# A helical minibinder against DAD4

The target was the DASH complex subunit DAD4 from Candida.

Target sequence: MPSSIITSEDQESQEQQQILLELSMILSTVQQINSNLVKLIEVSKDPNNTQTIRANINTLNDLMDKLR

Starting binder: SDSEEILEKIRKLLKKIARILKRILKLKRKVKDIQEEILEAPEDDEDALKEIQEKIEDIEDEIEENNKGAKKAKPILKKALRKQRKAKAKDDDD

The predicted pose of the binder on its target:
């Protein structure tokens, strides 16, 4: 029988766990965005890489959309 | 209490992640602007390419600062998850 003795502390604990898991996903995405920014900047040092530059911008935009 | 410690870690994480996200938004705009400058710059314009290189170096420094923030947030997150799991295990086992 599910316990009807779930306290406000249990509800708070479940909410804390969910928030921490969401923050973990956000932090992982942030680290991916930082890694892609480094790659994009390295490509920009060679101005003949215009197609690669545009592809990396699209990748960055996709990663930023995941943060929404 | 354990719950209060976890809430404080969550507050620290939110603050760090918010700062990182604000910097990412600014960096995205700066990178887009630089790449548009590269596409528009004449190939023989050495002064424009030098200015672009200086902006690239500034952006690299900003990315490194963001990486430092993310590196500091990871152990706080791991500690908060460990404490949350221990606190839940106590309540469930008793």
């Amino acid at each position: 029988m599910p316990s009807s003795i779930i306290t406000s502390e249990d509800q708070e604990s479940q909410e804390q766990q969910q928030i921490l898991l969401e923050l973990s996903m956000i932090l992982s995405t942030v680290q991916q965005i930082n890694s892609n920014l480094v790659k994009l900047i390295e490509v920009s040092k060679d101005p003949n890489n215009t197609q690669t530059i545009r592809a990396n911008i699209n990748t960055l935009n996709d990663l930023m959309d995941k943060l929404r | 209490s354990d719950s209060e410690e976890i809430l404080e870690k969550i507050r620290k994480l939110l603050k760090k992640i918010a700062r990182i996200l604000k910097r990412i938004l600014k960096l995205k705009r700066k990178v887009k602007d630089i790449q548009e400058e590269i596409l528009e710059a004449p190939e023989d314009d050495e002064d424009a390419l030098k200015e672009i290189q200086e902006k690239i170096e500034d952006i690299e420094d900003e990315i490194e600062e963001n990486n430092k923030g993310a590196k500091k947030a990871k152990p706080i997150l791991k500690k908060a998850l460990r404490k949350q799991r221990k606190a839940k295990a106590k309540d469930d086992d008793d």

All structures and effects described here came from computational predictions, assessed at the binding interface, and none was measured.

## Along the binder's two helices

The first round made three replacements, I6M+Q35R+L77Y, and with them the binder was predicted to hold the target less firmly. Positions 6 and 35 lay in binder helix 1, and 77 in helix 2. Neither the starting design nor this variant could be placed reliably on the target, so no contacts explained the difference. The starting design remained the incumbent, the best so far.

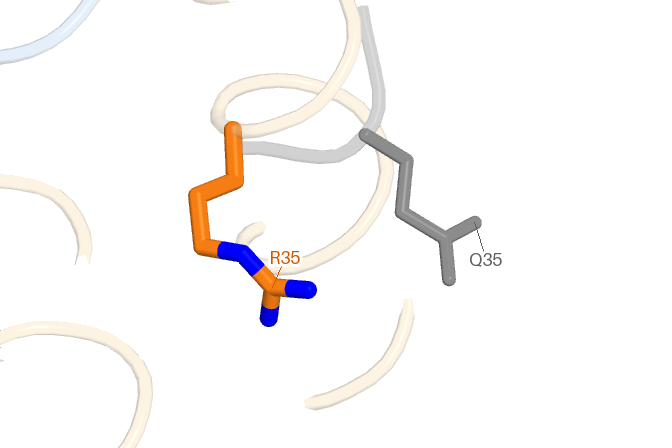
Q35R, with the old binder overlaid on the new pose and no target residue near enough to draw; close-ups show old side chains in gray, new ones in orange and target residues in blue. These views use one predicted model apiece and draw its polar contacts as dashes; the text counts only contacts that most of the models share.

The L7V+I38M+A73D variant was expected to leave the binder less able to bind the target. It altered two hydrophobic side chains in helix 1 and added a charge to helix 2. The binding arrangement was still uncertain and offered no explanation, and the variant was dropped.

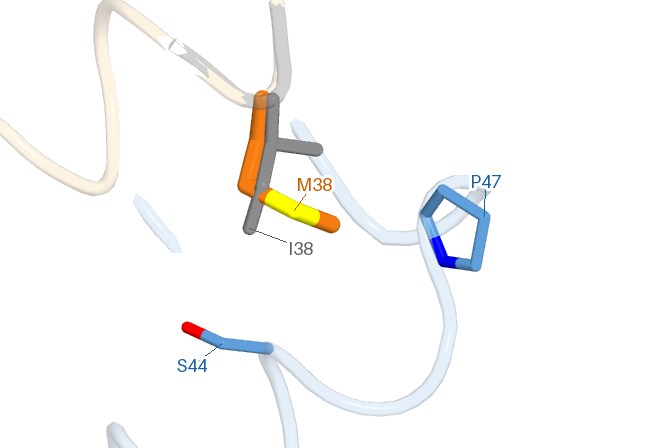
I38M, with target S44 and P47.

Following L39E+A70V+K74F, the modelled complex showed essentially unchanged binding. Helix 1 acquired an acid and helix 2 became more hydrophobic, but the binder still found no definite seat. The incumbent stayed.

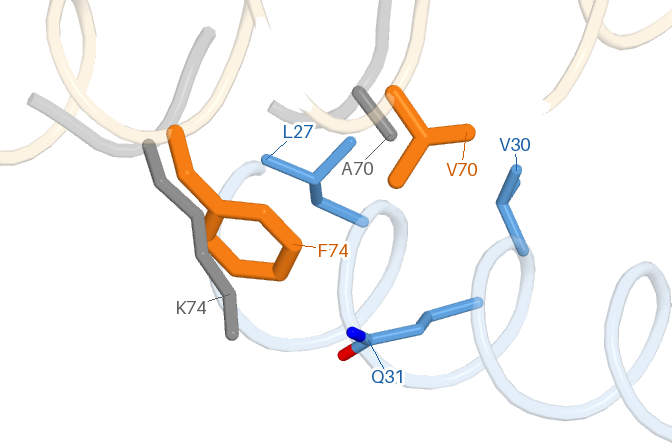
K74F and A70V, with target L27, V30 and Q31.

With K88L, the binder was predicted to hold the target about as firmly as before. Exchanging a charge for a leucine near the end of helix 2 left the placement unresolved, and the replacement was not kept.

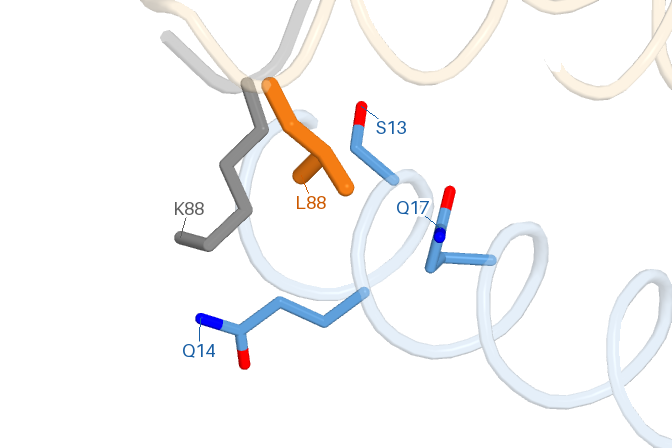
K88L, with target S13, Q14 and Q17.

The K28L variant was expected to leave the binder far better able to bind the target. Where the lysine in helix 1 had lacked any dependable placement, the leucine settled against target L37, L60 and M64, a hydrophobic patch formed by both target helices. Burying a lysine there would have cost its charged tip the surrounding water, which probably explained why this replacement alone produced a well-defined complex. It became the incumbent.

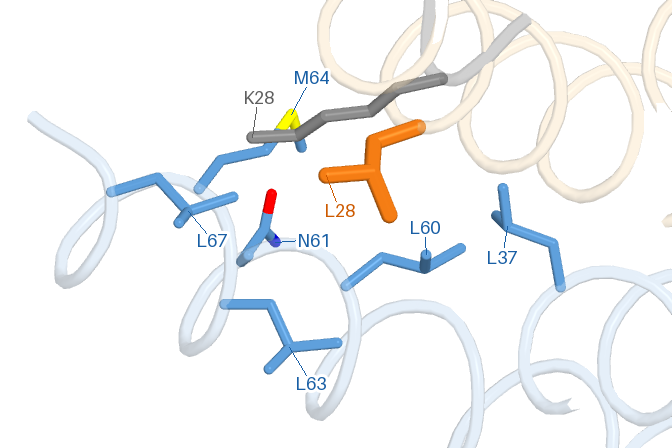
K28L, with target L37, L60, L63, M64 and neighbours.

## The flanks and the connecting loop

Following E36S+I38H+Q84N, the modelled complex showed impaired binding. In helix 1, binder E36 had rested against target I57, which the short serine scarcely reached. H38 kept the isoleucine's contact with target P47 and traded packing against target S44 for a hydrogen bond to its backbone. In helix 2, N84 still hydrogen bonded to target S13, and bonded to target Q17 where the glutamine had lain against it. The new bonds apparently did not repay the lost packing, and the variant was set aside.

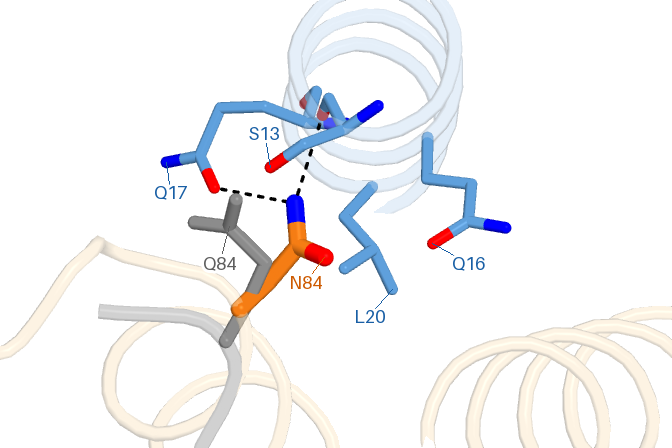
Q84N, with target S13, Q16, Q17 and L20.

With L7N+E43P+E60Y, the binder was predicted to hold the target about as firmly. Binder L7 had only grazed target Q16, whereas the asparagine hydrogen bonded to it and to target E12. Loop position 43 made no lasting contact in either form. In helix 2, Y60 added target V38 to the existing contact with I41 and removed a like-charge pairing with target E42, but gave up a salt bridge to target K45. Gains and losses may have cancelled, and the incumbent stood.

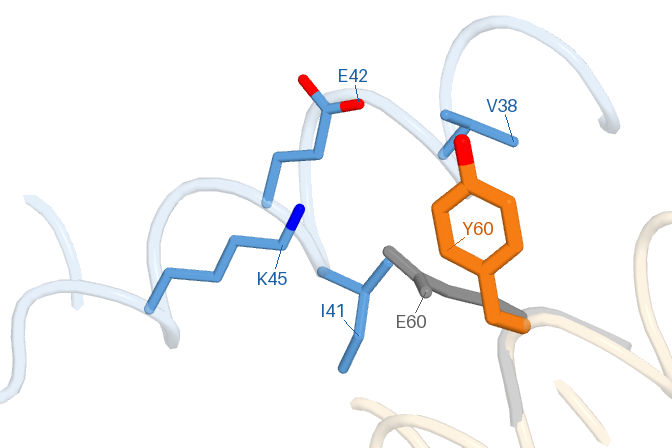
E60Y, with target V38, I41, E42 and K45.

The A18I+I63A+P75R variant was expected to leave the binder better able to bind the target, and it became the incumbent. In helix 2, binder I63 had leaned on target L37, while the smaller alanine formed a backbone hydrogen bond to target N34. Positions 18 and 75 had no steady target contact before or after, although removing a proline may have steadied helix 2. Helix 1 shifted too, with binder I17 moving from target L23 to I26 and binder I24 from target V30 to N34. No replacement could be credited alone.

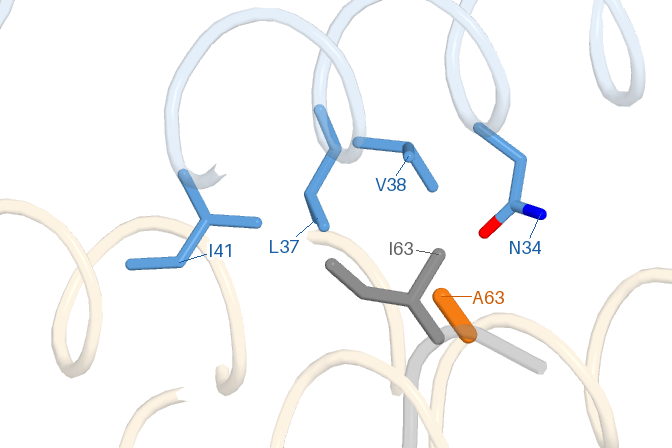
I63A, with target N34, L37, V38 and I41.

Following E43P, now made alone, the modelled complex showed much the same binding. Neither glutamate nor proline at this loop position engaged the target consistently, and a new contact between binder L81 and target L21 brought no evident benefit. The glutamate was retained.

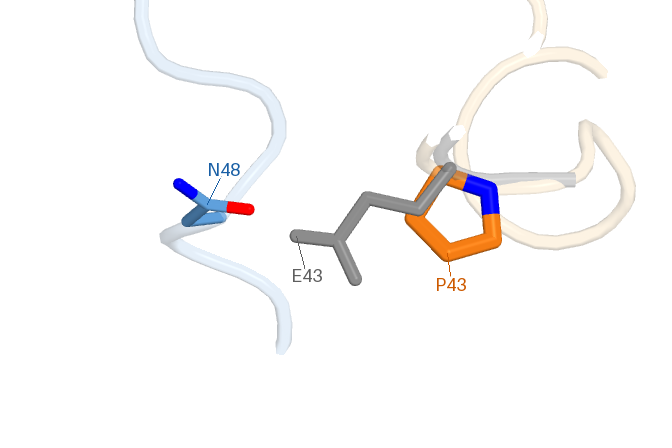
E43P, with target N48.

With E36A+N66Q+N67Q, the binder was predicted to hold the target less firmly. Alanine at 36, like serine earlier, almost lost touch with target I57. In helix 2, binder N66 had hydrogen bonded to target N34, but the glutamine merely brushed it, and position 67 stayed marginal in both forms. One extra methylene can put an amide out of register with its partner, which may have contributed here. The incumbent was unchanged.

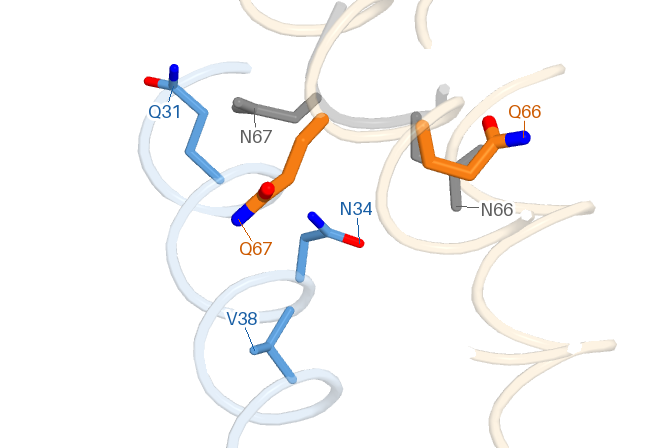
N66Q and N67Q, with target Q31, N34 and V38.

## Facing the target's long helix

The L14T variant was expected to leave the binder about as able to bind the target. The leucine in helix 1 had nestled against target L23, which the threonine hardly reached, and binder I17 lost target I26. The tolerance suggested that position 14 bore little of the load. The leucine stayed.

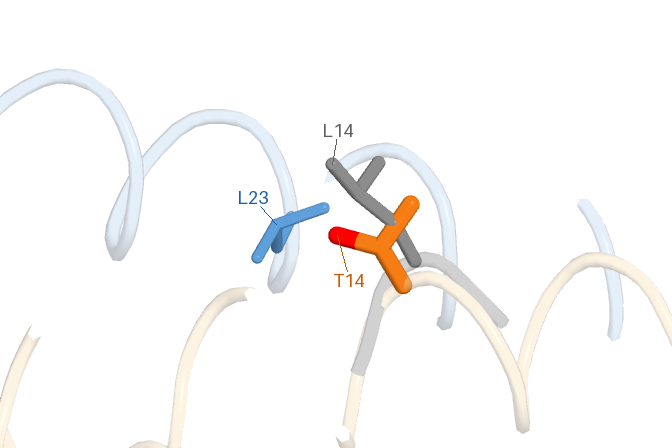
L14T, with target L23.

Following I10L+Q35M+E43N, the modelled complex showed severely impaired binding, and the binder no longer had a reliable placement. Binder I10 had lain against target I19 and L20. Binder Q35 had hydrogen bonded to target S44 and the backbone of L40 while fitting against target I53 and I57, a polar role that methionine could not reproduce. Loop position 43 had been free of steady contacts and had tolerated proline, so suspicion fell on the other two replacements, which were not separated. The variant was discarded.

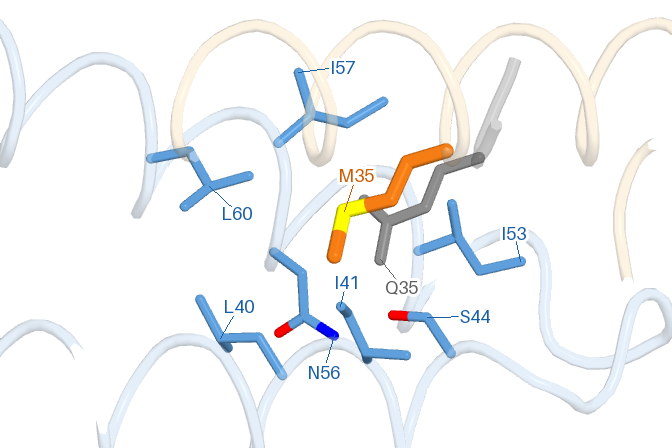
Q35M, with target L40, S44, I53, I57 and neighbours.

With A80L, the binder was predicted to hold the target less firmly. Both alanine and leucine at this helix 2 position met target L20, so the added bulk found no new partner. Binder I17 and L25 gained target L23 and L67 respectively, but binder I6 and L7 lost target Q16, and binder I10 lost target I19. The leucine may have wedged that end of the interface apart, and the alanine was kept.

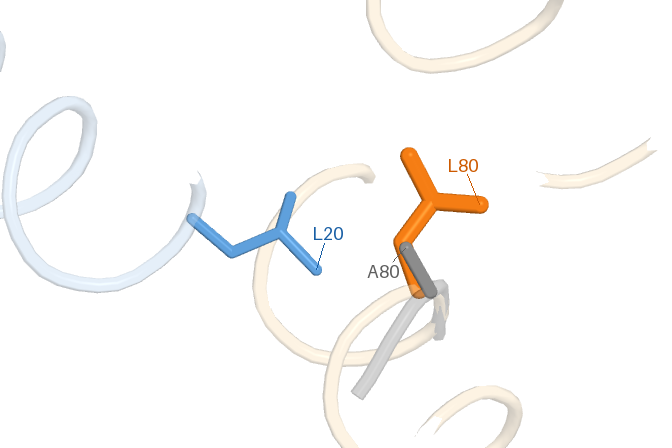
A80L, with target L20.

The A70L variant was expected to leave the binder better able to bind the target. The alanine in helix 2 had touched only target Q31, whereas the leucine also reached target V30 and N34. Nearby, binder L77 gained target L27 and binder V31 moved from target I41 to L40, while binder I20 and I34 lost contacts. Unlike position 80, this site seemed to have room for a larger hydrophobic side chain. The variant became the incumbent.

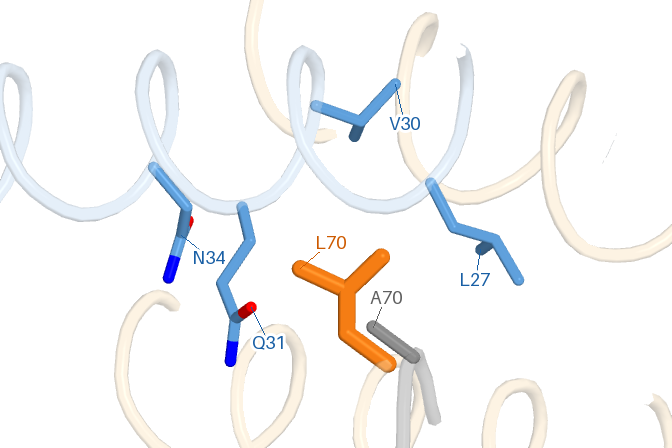
A70L, with target L27, V30, Q31 and N34.

## The target's helical hairpin and N-terminal stretch

Following K32I+E36K+L77E, the modelled complex showed greatly impaired binding. Binder K32 had stretched across target L60, N61 and M64 and hydrogen bonded to N61, but the isoleucine kept only L60. K36 preserved the contact with target I57. Binder L77 had covered target L20, L23, S24 and L27, whereas the glutamate lost the first two and brought a charge against a leucine-rich surface. The changes at 32 and 77 were both plausible causes, and the incumbent stood.

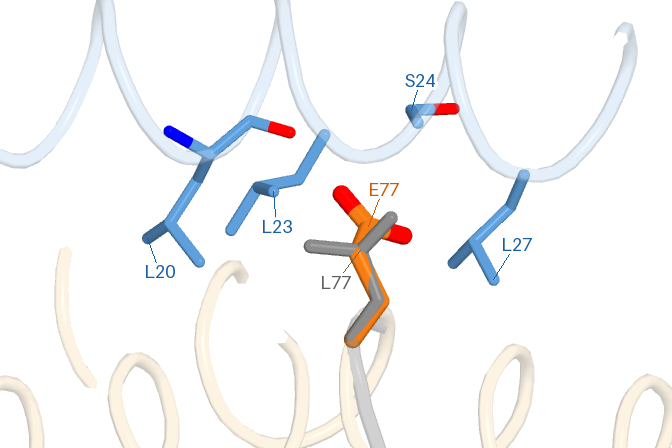
L77E, with target L20, L23, S24 and L27.

With L27R+L39M+I56F, the binder was predicted to hold the target far less firmly. Binder R27 still met target L37, as the leucine had, but put a charge beside that hydrophobic residue. Binder L39 had spanned target T50, I53, R54 and I57, and the methionine retained only T50 and I53. In helix 2, F56 kept target S44 but exchanged K45 for I41. Charge burial and poorer shape matching may both have contributed, and none of the replacements was kept.

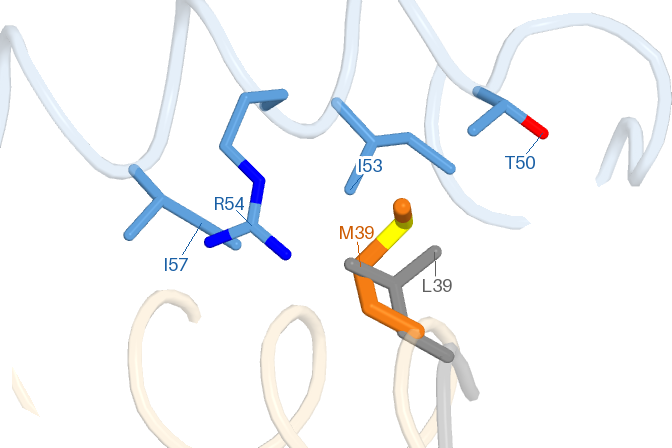
L39M, with target T50, I53, R54 and I57.

The L7N+Q53E+D91I variant was expected to leave the binder better able to bind the target, and it became the incumbent. Binder N7 turned the leucine's glancing contact with target Q16 into a hydrogen bond, while position 53 stayed out of steady contact. At the end of helix 2, binder D91 had sat near the acidic target residues E9 and D10; the isoleucine removed that like-charge pairing and rested against E9. Relief of repulsion was a reasonable explanation, especially as L7N had earlier belonged to a neutral combination, but D91I was not tested alone.

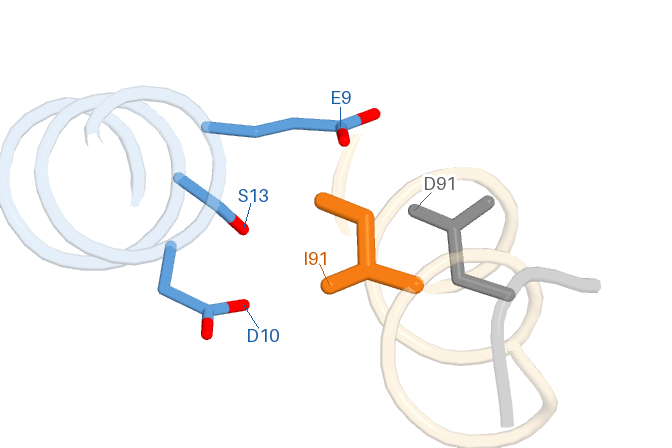
D91I, with target E9, D10 and S13.

Following K22R+K32V+I59G, the modelled complex showed sharply impaired binding. Binder position 22 had no steady target contact in either form. V32 retained target L60 and M64 but, like isoleucine before it, lost target N61 and its hydrogen bond. In helix 2, glycine at 59 all but abandoned the isoleucine's contact with target I41 and may also have loosened the helix. The blame could not be divided, and the incumbent remained.

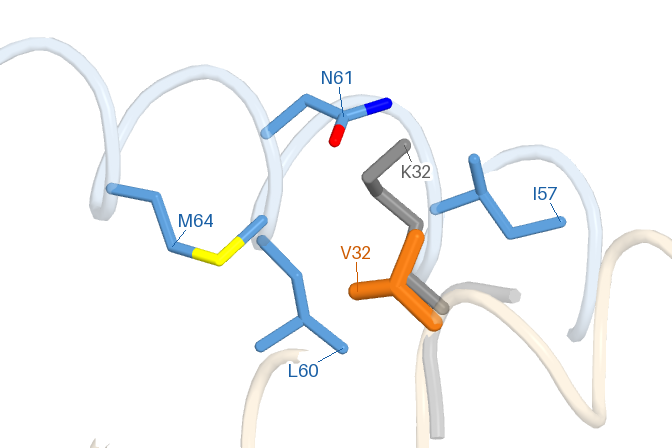
K32V, with target I57, L60, N61 and M64.

## What the target wants from a binder

The best design carried L7N+A18I+K28L+Q53E+I63A+A70L+P75R+D91I. It was predicted to bind far better than the starting design, through a confidently modelled interface.

Final binder: SDSEEINEKIRKLLKKIIRILKRILKLLRKVKDIQEEILEAPEDDEDALKEIEEKIEDIEDEAEENNKGLKKAKRILKKALRKQRKAKAKIDDD

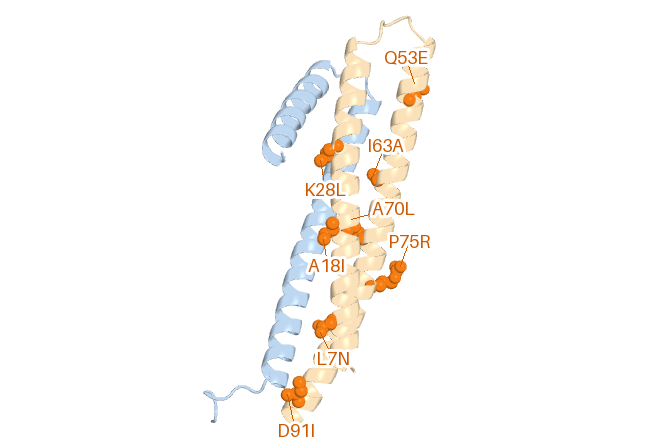
The whole final complex, with the target in pale blue, the binder in pale orange and side chains that differ from the start as orange spheres.

The predictions favored two binder helices laying hydrophobic side chains along the target's stripe from L20 through L27 and V30 to L37 and I41. The clearest preferences came from single replacements: leucine rather than lysine at binder 28, facing target L37 and L60; leucine at 70, facing target V30, Q31 and N34; and a small residue at 80, against target L20. Binder positions 14 and 43 tolerated the single changes tried.

Evidence from combined replacements was less specific. It favored keeping binder I10, L27, L39, I59 and L77 as hydrophobic contacts, and a side chain at 36 long enough to reach target I57. It also favored well-placed polar groups: binder Q35 for target S44 and the L40 backbone, K32 for target N61, N66 for target N34, and Q84 for target S13.

The predictions counselled against charges facing the hydrophobic stripe, extra bulk at binder 80 and, more tentatively, an acid near target E9 and D10 or a hydrophobic replacement for a side chain that already made hydrogen bonds.